# Side-chain changes in an antibody Fv designed against stage V sporulation protein S

The target, bacterial stage V sporulation protein S: MEVLKVSAQSNPKAVAGALTAVFRQHGKAEVQAVGAGAVNQAVKAIAIARGFIAPNGIDLVMIPAFAEINIDGEERTAIKFIVEPR

The starting antibody Fv: VH: EVQLVESGGGLVKPGGSLRLSCAASGFTFSYYDMHWVRQTPEKRLEWVATIESMTGSTYFPDSVKGRFTISRDNAKNSLYLQMNSLRAEDTAVYYCARDGDYTVSPTDVYTVVWGQGTTVTVSS VL: DIVMTQTPLSLSVTPGQPASISCKSSQRLSLSYRILFLNWYLQKPGQSPQLLIYYGSFRASGVPDRFSGSGSGTDFTLKISRVEAEDVGVYYCMQELQITGTFGGGTKVEIK

Predicted complex (target, then binder):
Amino acid sequence: MEVLKVSAQSNPKAVAGALTAVFRQHGKAEVQAVGAGAVNQAVKAIAIARGFIAPNGIDLVMIPAFAEINIDGEERTAIKFIVEPR
Amino acid sequence: EVQLVESGGGLVKPGGSLRLSCAASGFTFSYYDMHWVRQTPEKRLEWVATIESMTGSTYFPDSVKGRFTISRDNAKNSLYLQMNSLRAEDTAVYYCARDGDYTVSPTDVYTVVWGQGTTVTVSS
Amino acid sequence: DIVMTQTPLSLSVTPGQPASISCKSSQRLSLSYRILFLNWYLQKPGQSPQLLIYYGSFRASGVPDRFSGSGSGTDFTLKISRVEAEDVGVYYCMQELQITGTFGGGTKVEIK
């Protein structure tokens, strides 16, 4: 399952569309954000995605967690959002 | 009916400043993200500013960053674009635009509502 | 900013014949899934731009099925299977992967 990587410059509408597509295919999705700006865009995208998926009778929720990732050969801490049905 | 009416365009010399206004009606203005988009005489389209309804965060492309600012007055249902250090390449018709409705289908999310435009000419 | 390069600059098409418009981006317009964050718009004479295609290939509500979009991560195509008089105008691609969205230079379509 692919992890959706979000930056401060990401369009929340685009991330919401990708998130919805991943969720429809796999029954869950993961979003990864490094830094405050990326976290803001990720949360907005998840909120938009709830509107996209609600007509299917599904109530999306998110669970934040820390994750270690590699950027340019160095480990860094990110926020991961696990998106799943309630 | 949703309406967006731009004003404040005109002729200005390079290096000058101009402030555009957009009067909004027919919808709850404070709910929507708002944009400015310009169309040059060559018919190129450029998105030039966004202000988010929830956070007030603003976004600009590199071509205008540092020269343009965007603001809104929700009590007056008004959007503004302050343009400083104007250049000949800023000559365009400037459109006020309301972002799509985020609570419905993807078509509606990407359906932007446009105003009628106001013309800015930057010339010596 | 992501640069969008659109070709050709203009097309003159006999009614009923196909047309094809190309758009290339300076970087990939996909996230982790194969959804493409490229939209196509048509600006008819005297009107504001209207959405034709979103996510690279999905037709917006009310858009005839003679319009189709396709592409890969950086190369995108809009096809009109049979051009009609009402299809005259300027076509734009636009990336919306980033909040600082950018347009292609436009393609003018005319009937000859």

Numbering is sequential along each chain, and binder residues are marked VH or VL. All structures and binding effects were computed from structure predictions, not measured.

The site combined charged, nonpolar and backbone features. VH Glu52 and VH Asp99 formed salt bridges with target Lys44 and Lys13, respectively. VL Leu31, Tyr33 and Phe37 covered a helical patch including target Ala14, Val15, Ala18 and Val22. Nearby, the CDR-L3 backbone hydrogen-bonded to a target loop at Gln9 and Asn11.

Each design was built on and compared with the best so far, called the reference.

## Design 1: tyrosine in place of VH Asp108, threonine in place of VL Ile99

In this design, predicted binding was stronger than in the starting Fv, and both changes were kept. VH Asp108 had lacked a steady contact, whereas the tyrosine lay against target Lys13 and Phe52, plausible partners for an aromatic ring. VL Thr99 retained the backbone hydrogen bond to target Gln9 but lost the isoleucine's packing. Target Lys13 also traded a salt bridge with VL Glu96 for one with VH Asp33. Neither change could be credited alone.

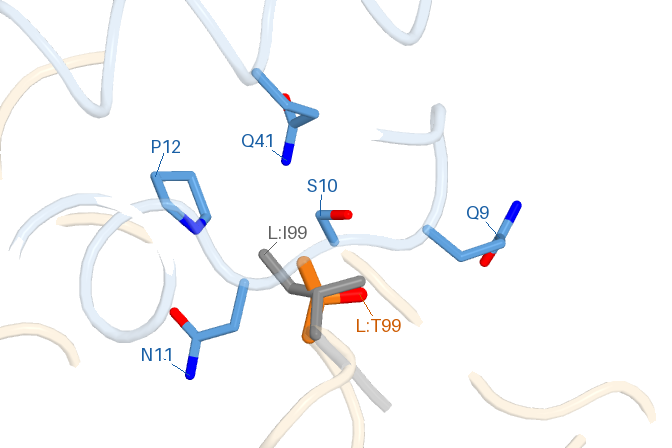
Threonine (orange) in place of VL Ile99 (gray), with target residues including Gln9 and Asn11 in blue. Throughout, dashed lines are the polar contacts of just the one model drawn; a bond that most other predictions lack is treated as absent in the text.

## Design 2: aspartate in place of VH Tyr108, isoleucine in place of VL Leu31

These changes were expected to weaken binding and were dropped. The aspartate gave up the ring's contacts with target Lys13 and Phe52. Isoleucine, which branches closer to the backbone than leucine, still reached target Val15 but no longer Ala18. Either loss might have mattered.

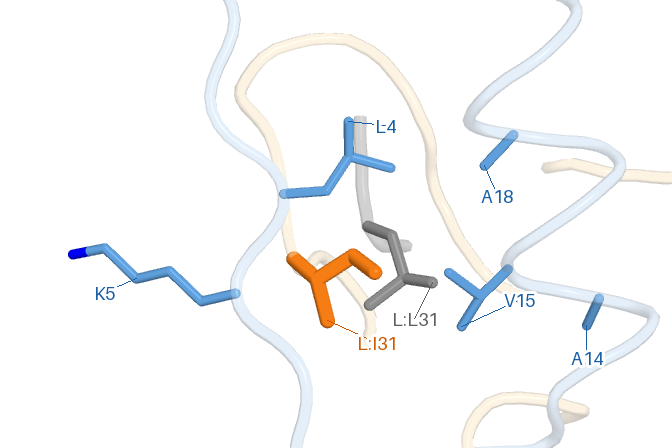
Isoleucine in place of VL Leu31, near target Val15 and Ala18.

## Design 3: phenylalanine in place of VL Leu31, asparagine in place of VL Glu96

Compared with the reference, this pair produced looser predicted binding and was discarded. Phenylalanine added target Leu4 to the leucine's contacts with Val15 and Ala18, and asparagine preserved the backbone hydrogen bond to target Asn11. Although VH Asp33 stopped packing against target Lys13, the contacts did not clearly explain the decline.

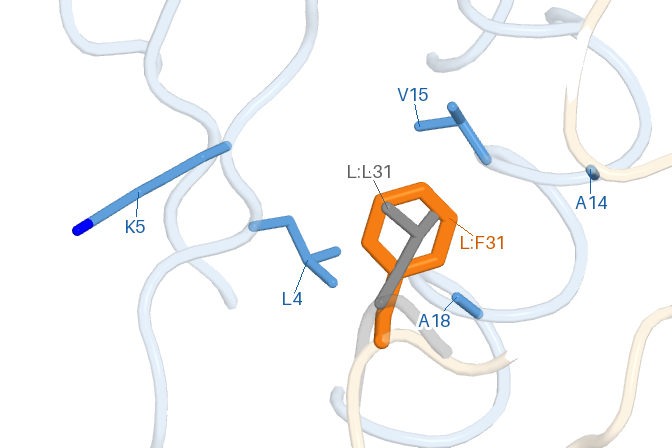
Phenylalanine in place of VL Leu31, near target Leu4, Val15 and Ala18.

## Design 4: phenylalanine in place of VH Tyr59, arginine in place of VL Phe37

This pair was worth a look because it severely impaired predicted binding; the reference stood. No reliable pose emerged. Phenylalanine lacked the hydroxyl of VH Tyr59, which had hydrogen-bonded to target Gln41 and Lys44, while arginine put a charge where a ring had covered target Ala14. Both were plausible causes.

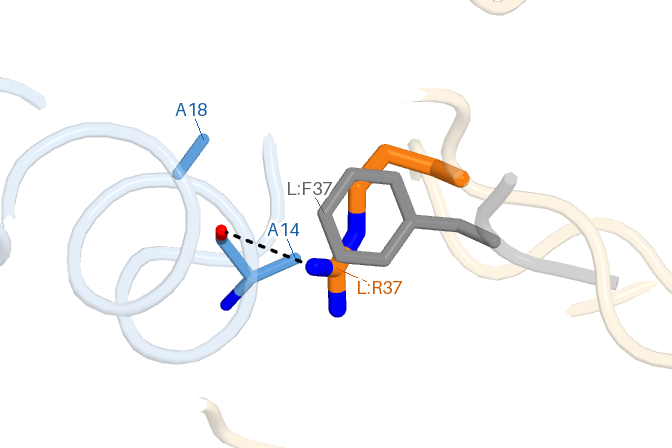
Arginine in place of VL Phe37, with target Ala14 and Ala18.

## Design 5: glutamine in place of VH Asp101

Under this change, the modelled interface became neither appreciably stronger nor weaker, so the aspartate stayed. Neither side chain made a steady target contact, which probably explained why removing the charge mattered little.

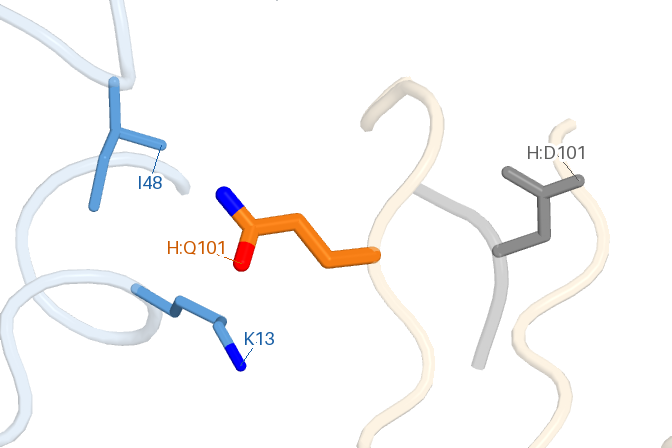
Glutamine in place of VH Asp101, with target Lys13 and Ile48.

## Design 6: tyrosine in place of VL Gly101

With tyrosine swapped in, the Fv ended up a stronger predicted binder and became the reference. Glycine had made no lasting contact, but tyrosine hydrogen-bonded to target Asn11. Its long, polar-tipped side chain probably reinforced the hold on a loop already engaged by the CDR-L3 backbone.

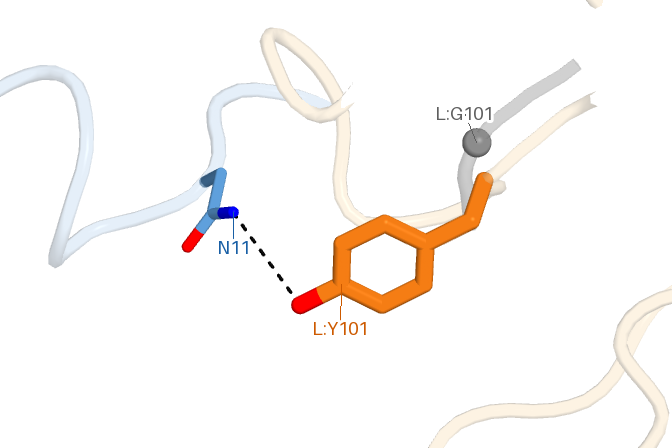
Tyrosine in place of VL Gly101, near target Asn11.

## Design 7: leucine in place of VH Glu52, isoleucine in place of VL Phe37

In this design, computed binding was far weaker than in the reference, and neither change survived. The Fv could not be placed with confidence. Leucine could not reproduce the glutamate's salt bridge to target Lys44, and isoleucine removed the ring resting on target Ala14. Their separate costs were unknown.

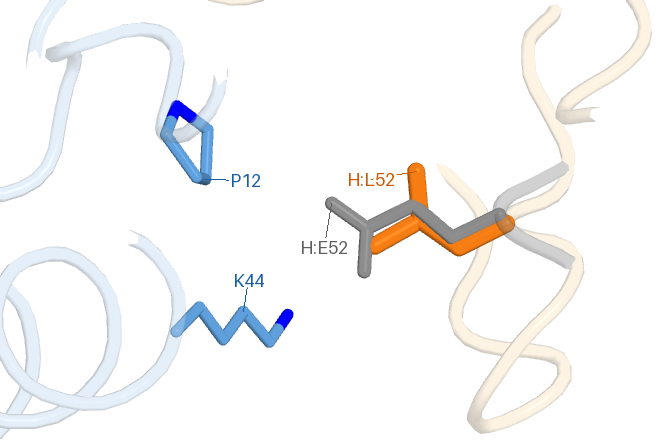
Leucine in place of VH Glu52, laid onto the earlier design's pose, with target Pro12 and Lys44.

## Design 8: glycine in place of VH Asp99

This change was expected to weaken binding and was set aside. The salt bridge to target Lys13 gave way to a glancing contact. VH Gly100 gained a backbone hydrogen bond to that lysine and VH Pro106 met target Thr20, but these apparently did not compensate for the lost charge pair.

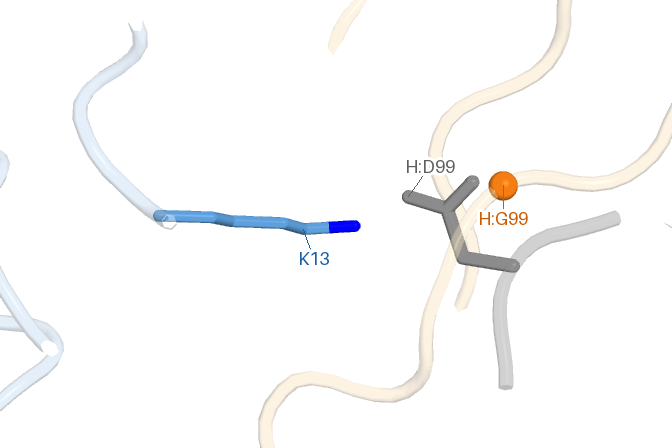
Glycine in place of VH Asp99, near target Lys13.

## Design 9: serine in place of VL Leu97

Against the reference, serine produced much looser predicted binding, so leucine stayed. The backbone hydrogen bond to target Asn11 survived. Elsewhere, VH Thr55 and Ser57 lost contacts with target Lys44, and target Ala18 exchanged VL Leu31 for VL Ile35 and Phe37. Leucine's nonpolar bulk may have helped seat the loops, though its own contacts did not explain so large an effect.

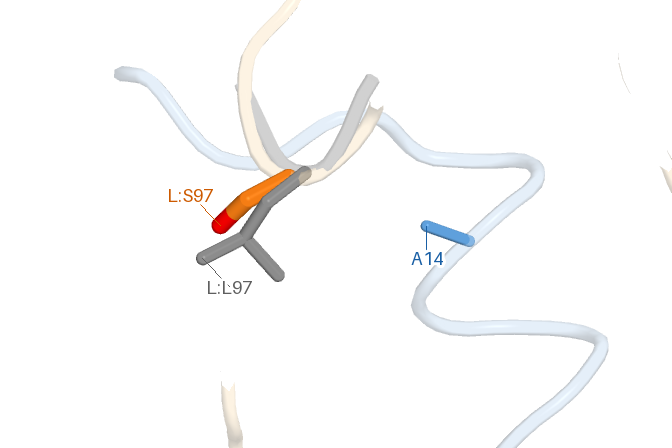
Serine in place of VL Leu97, near target Ala14.

## Design 10: aspartate in place of VH Tyr59

This change merited attention because it greatly impaired modelled binding; it was not kept. Tyrosine had hydrogen-bonded to target Gln41 and Lys44, whereas aspartate found no steady partner. A negative charge might seem attractive near lysine, but this side chain was probably too short to reach.

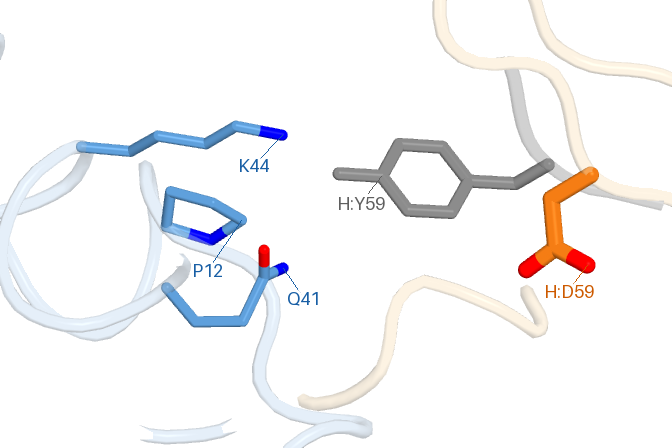
Aspartate in place of VH Tyr59, with target Pro12, Gln41 and Lys44.

## Design 11: aspartate in place of VH Glu52

Under this change, the predicted interface became far weaker, and the reference held. Glutamate had both packed against target Lys44 and formed a salt bridge with it; aspartate yielded no trustworthy pose. Since the charge was unchanged and the side chain only one methylene shorter, reach and geometry appeared to matter.

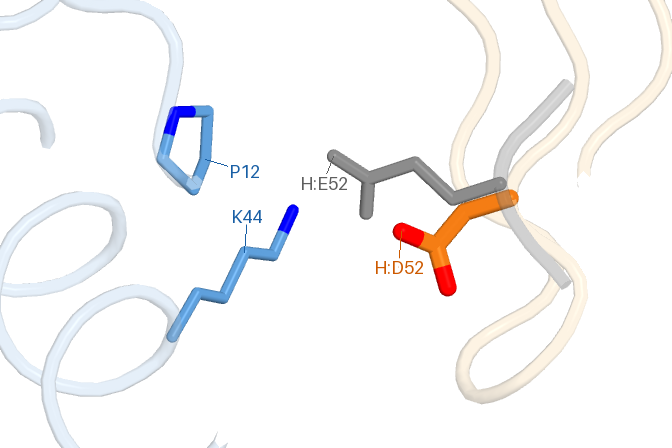
Aspartate in place of VH Glu52, laid onto the earlier design's pose, with target Pro12 and Lys44.

## Design 12: lysine in place of VH Glu52, glutamine in place of VL Glu96

With these swapped in, the Fv ended up a far weaker predicted binder and was discarded. Its pose was too uncertain to tell whether VL Gln96 kept the backbone hydrogen bond to target Asn11. Lysine reversed the charge facing target Lys44, a likely cause given that position's sensitivity, although the glutamine was not tested alone.

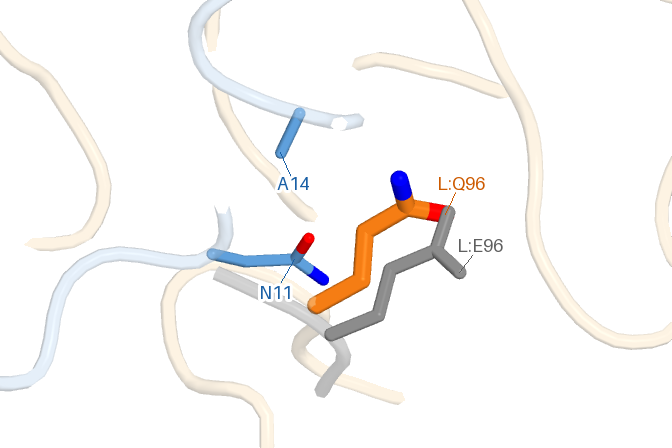
Glutamine in place of VL Glu96, with target Asn11 and Ala14.

## Design 13: aspartate in place of VH Tyr108

This reversal was expected to leave binding about as it was, and tyrosine stayed. Its contact with target Phe52 vanished, with no steady replacement from aspartate. The ring therefore seemed dispensable here, hinting that the VL changes had mattered more in designs 1 and 2, though the reference had since changed.

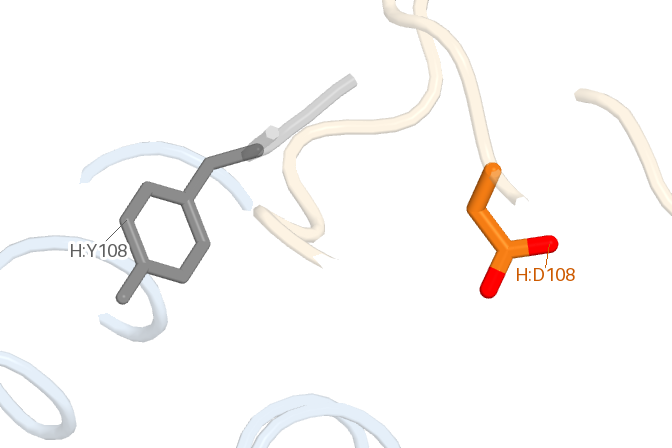
Aspartate in place of VH Tyr108, with the old binder laid onto the new pose and no target residue near enough to draw.

## Design 14: aspartate in place of VL Leu97

In the aspartate design, predicted binding was far weaker than in the reference, which was retained. Leucine had shared a backbone hydrogen bond with target Asn11; now no dependable pose remained to inspect. As with serine, a small polar side chain seemed a poor substitute for nonpolar bulk.

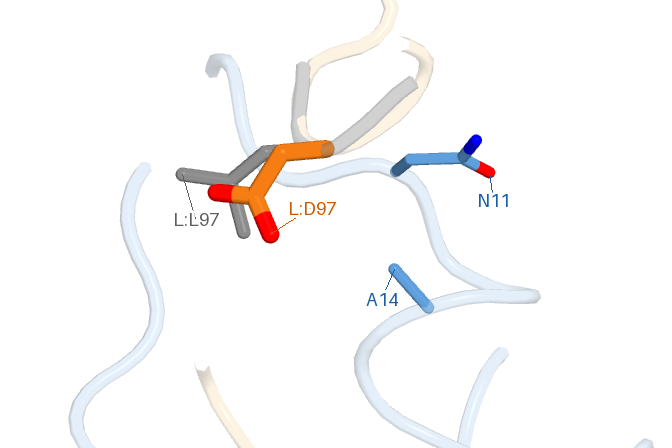
Aspartate in place of VL Leu97, with target Asn11 and Ala14.

## Design 15: glutamine in place of VH Asp101, leucine in place of VL Ile35

Compared with the reference, this pair produced tighter predicted binding, and both changes were kept. Isoleucine had only grazed target Gly17 and Ala21. Leucine settled against Gly17, where the absence of a side chain let it approach the helix, and VH Val104 joined it there. The glutamine still made no steady contact and had been neutral alone in design 5, so leucine was the likelier contributor.

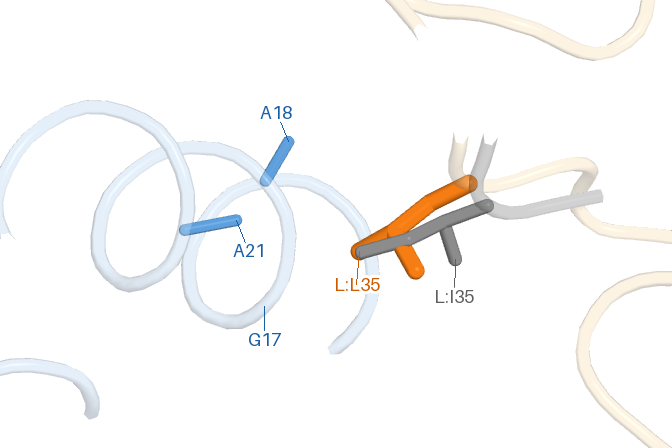
Leucine in place of VL Ile35, near target Gly17, Ala18 and Ala21.

## Design 16: tyrosine in place of VL Leu31, arginine in place of VL Ser32

This pair was instructive because it impaired predicted binding; neither change was kept. Tyrosine added target Leu4 to the contacts with Val15 and Ala18, and arginine lay against target Glu2, which serine had only brushed. The pose shifted. Among other gains, VL Arg34 formed a salt bridge with target Glu2, but VH Val104 left target Gly17. The larger side chains may have bought contacts at the expense of overall fit.

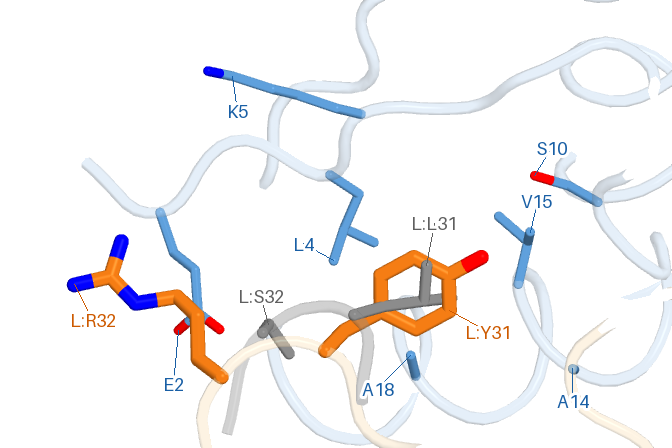
Tyrosine in place of VL Leu31 and arginine in place of VL Ser32, near target Glu2, Leu4, Val15 and Ala18.

## The changes carried forward

Design 15 was the best overall: VH: EVQLVESGGGLVKPGGSLRLSCAASGFTFSYYDMHWVRQTPEKRLEWVATIESMTGSTYFPDSVKGRFTISRDNAKNSLYLQMNSLRAEDTAVYYCARDGQYTVSPTYVYTVVWGQGTTVTVSS VL: DIVMTQTPLSLSVTPGQPASISCKSSQRLSLSYRLLFLNWYLQKPGQSPQLLIYYGSFRASGVPDRFSGSGSGTDFTLKISRVEAEDVGVYYCMQELQTTYTFGGGTKVEIK

It carried VH Gln101 and Tyr108 with VL Leu35, Thr99 and Tyr101. Its predicted binding was far better than the starting Fv's, with moderate confidence in the modelled interface.

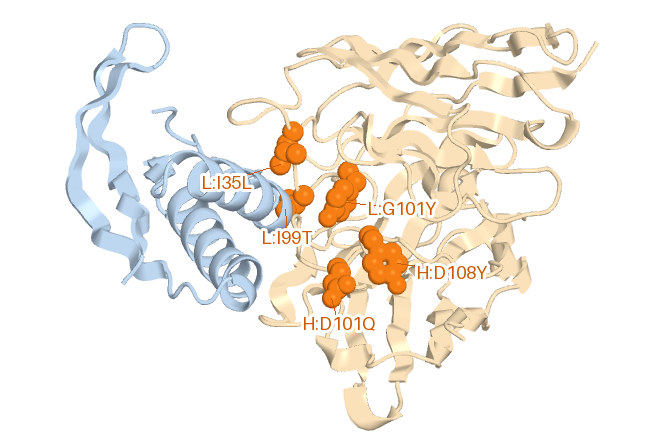
The whole final complex, with the target pale blue, the binder pale orange and the changed side chains as orange spheres.

## What this target wanted from a binder

Around the target's lysines, the predictions favored suitable charge and reach: VH Glu52 for Lys44, VH Asp99 for Lys13, and VH Tyr59 hydrogen-bonding to Gln41 and Lys44. Along the target's Gln9–Asn11 loop, they favored backbone pairing through VL Leu97 and Thr99, nonpolar bulk at the former, and a hydrogen-bonding tyrosine at VL 101. Over the helical patch, the best model placed VL Leu31 on target Val15 and Ala18, VL Leu35 on Gly17, and VL Phe37 on Ala14.

The predictions argued against shortening VH Glu52, removing the acid at VH 99, putting aspartate at VH 59, or using small polar residues at VL 97. Replacing VL Leu31 or Phe37 also fared poorly, though always alongside another change, and extra contacts from larger rings at VL 31 did not bring stronger predicted binding.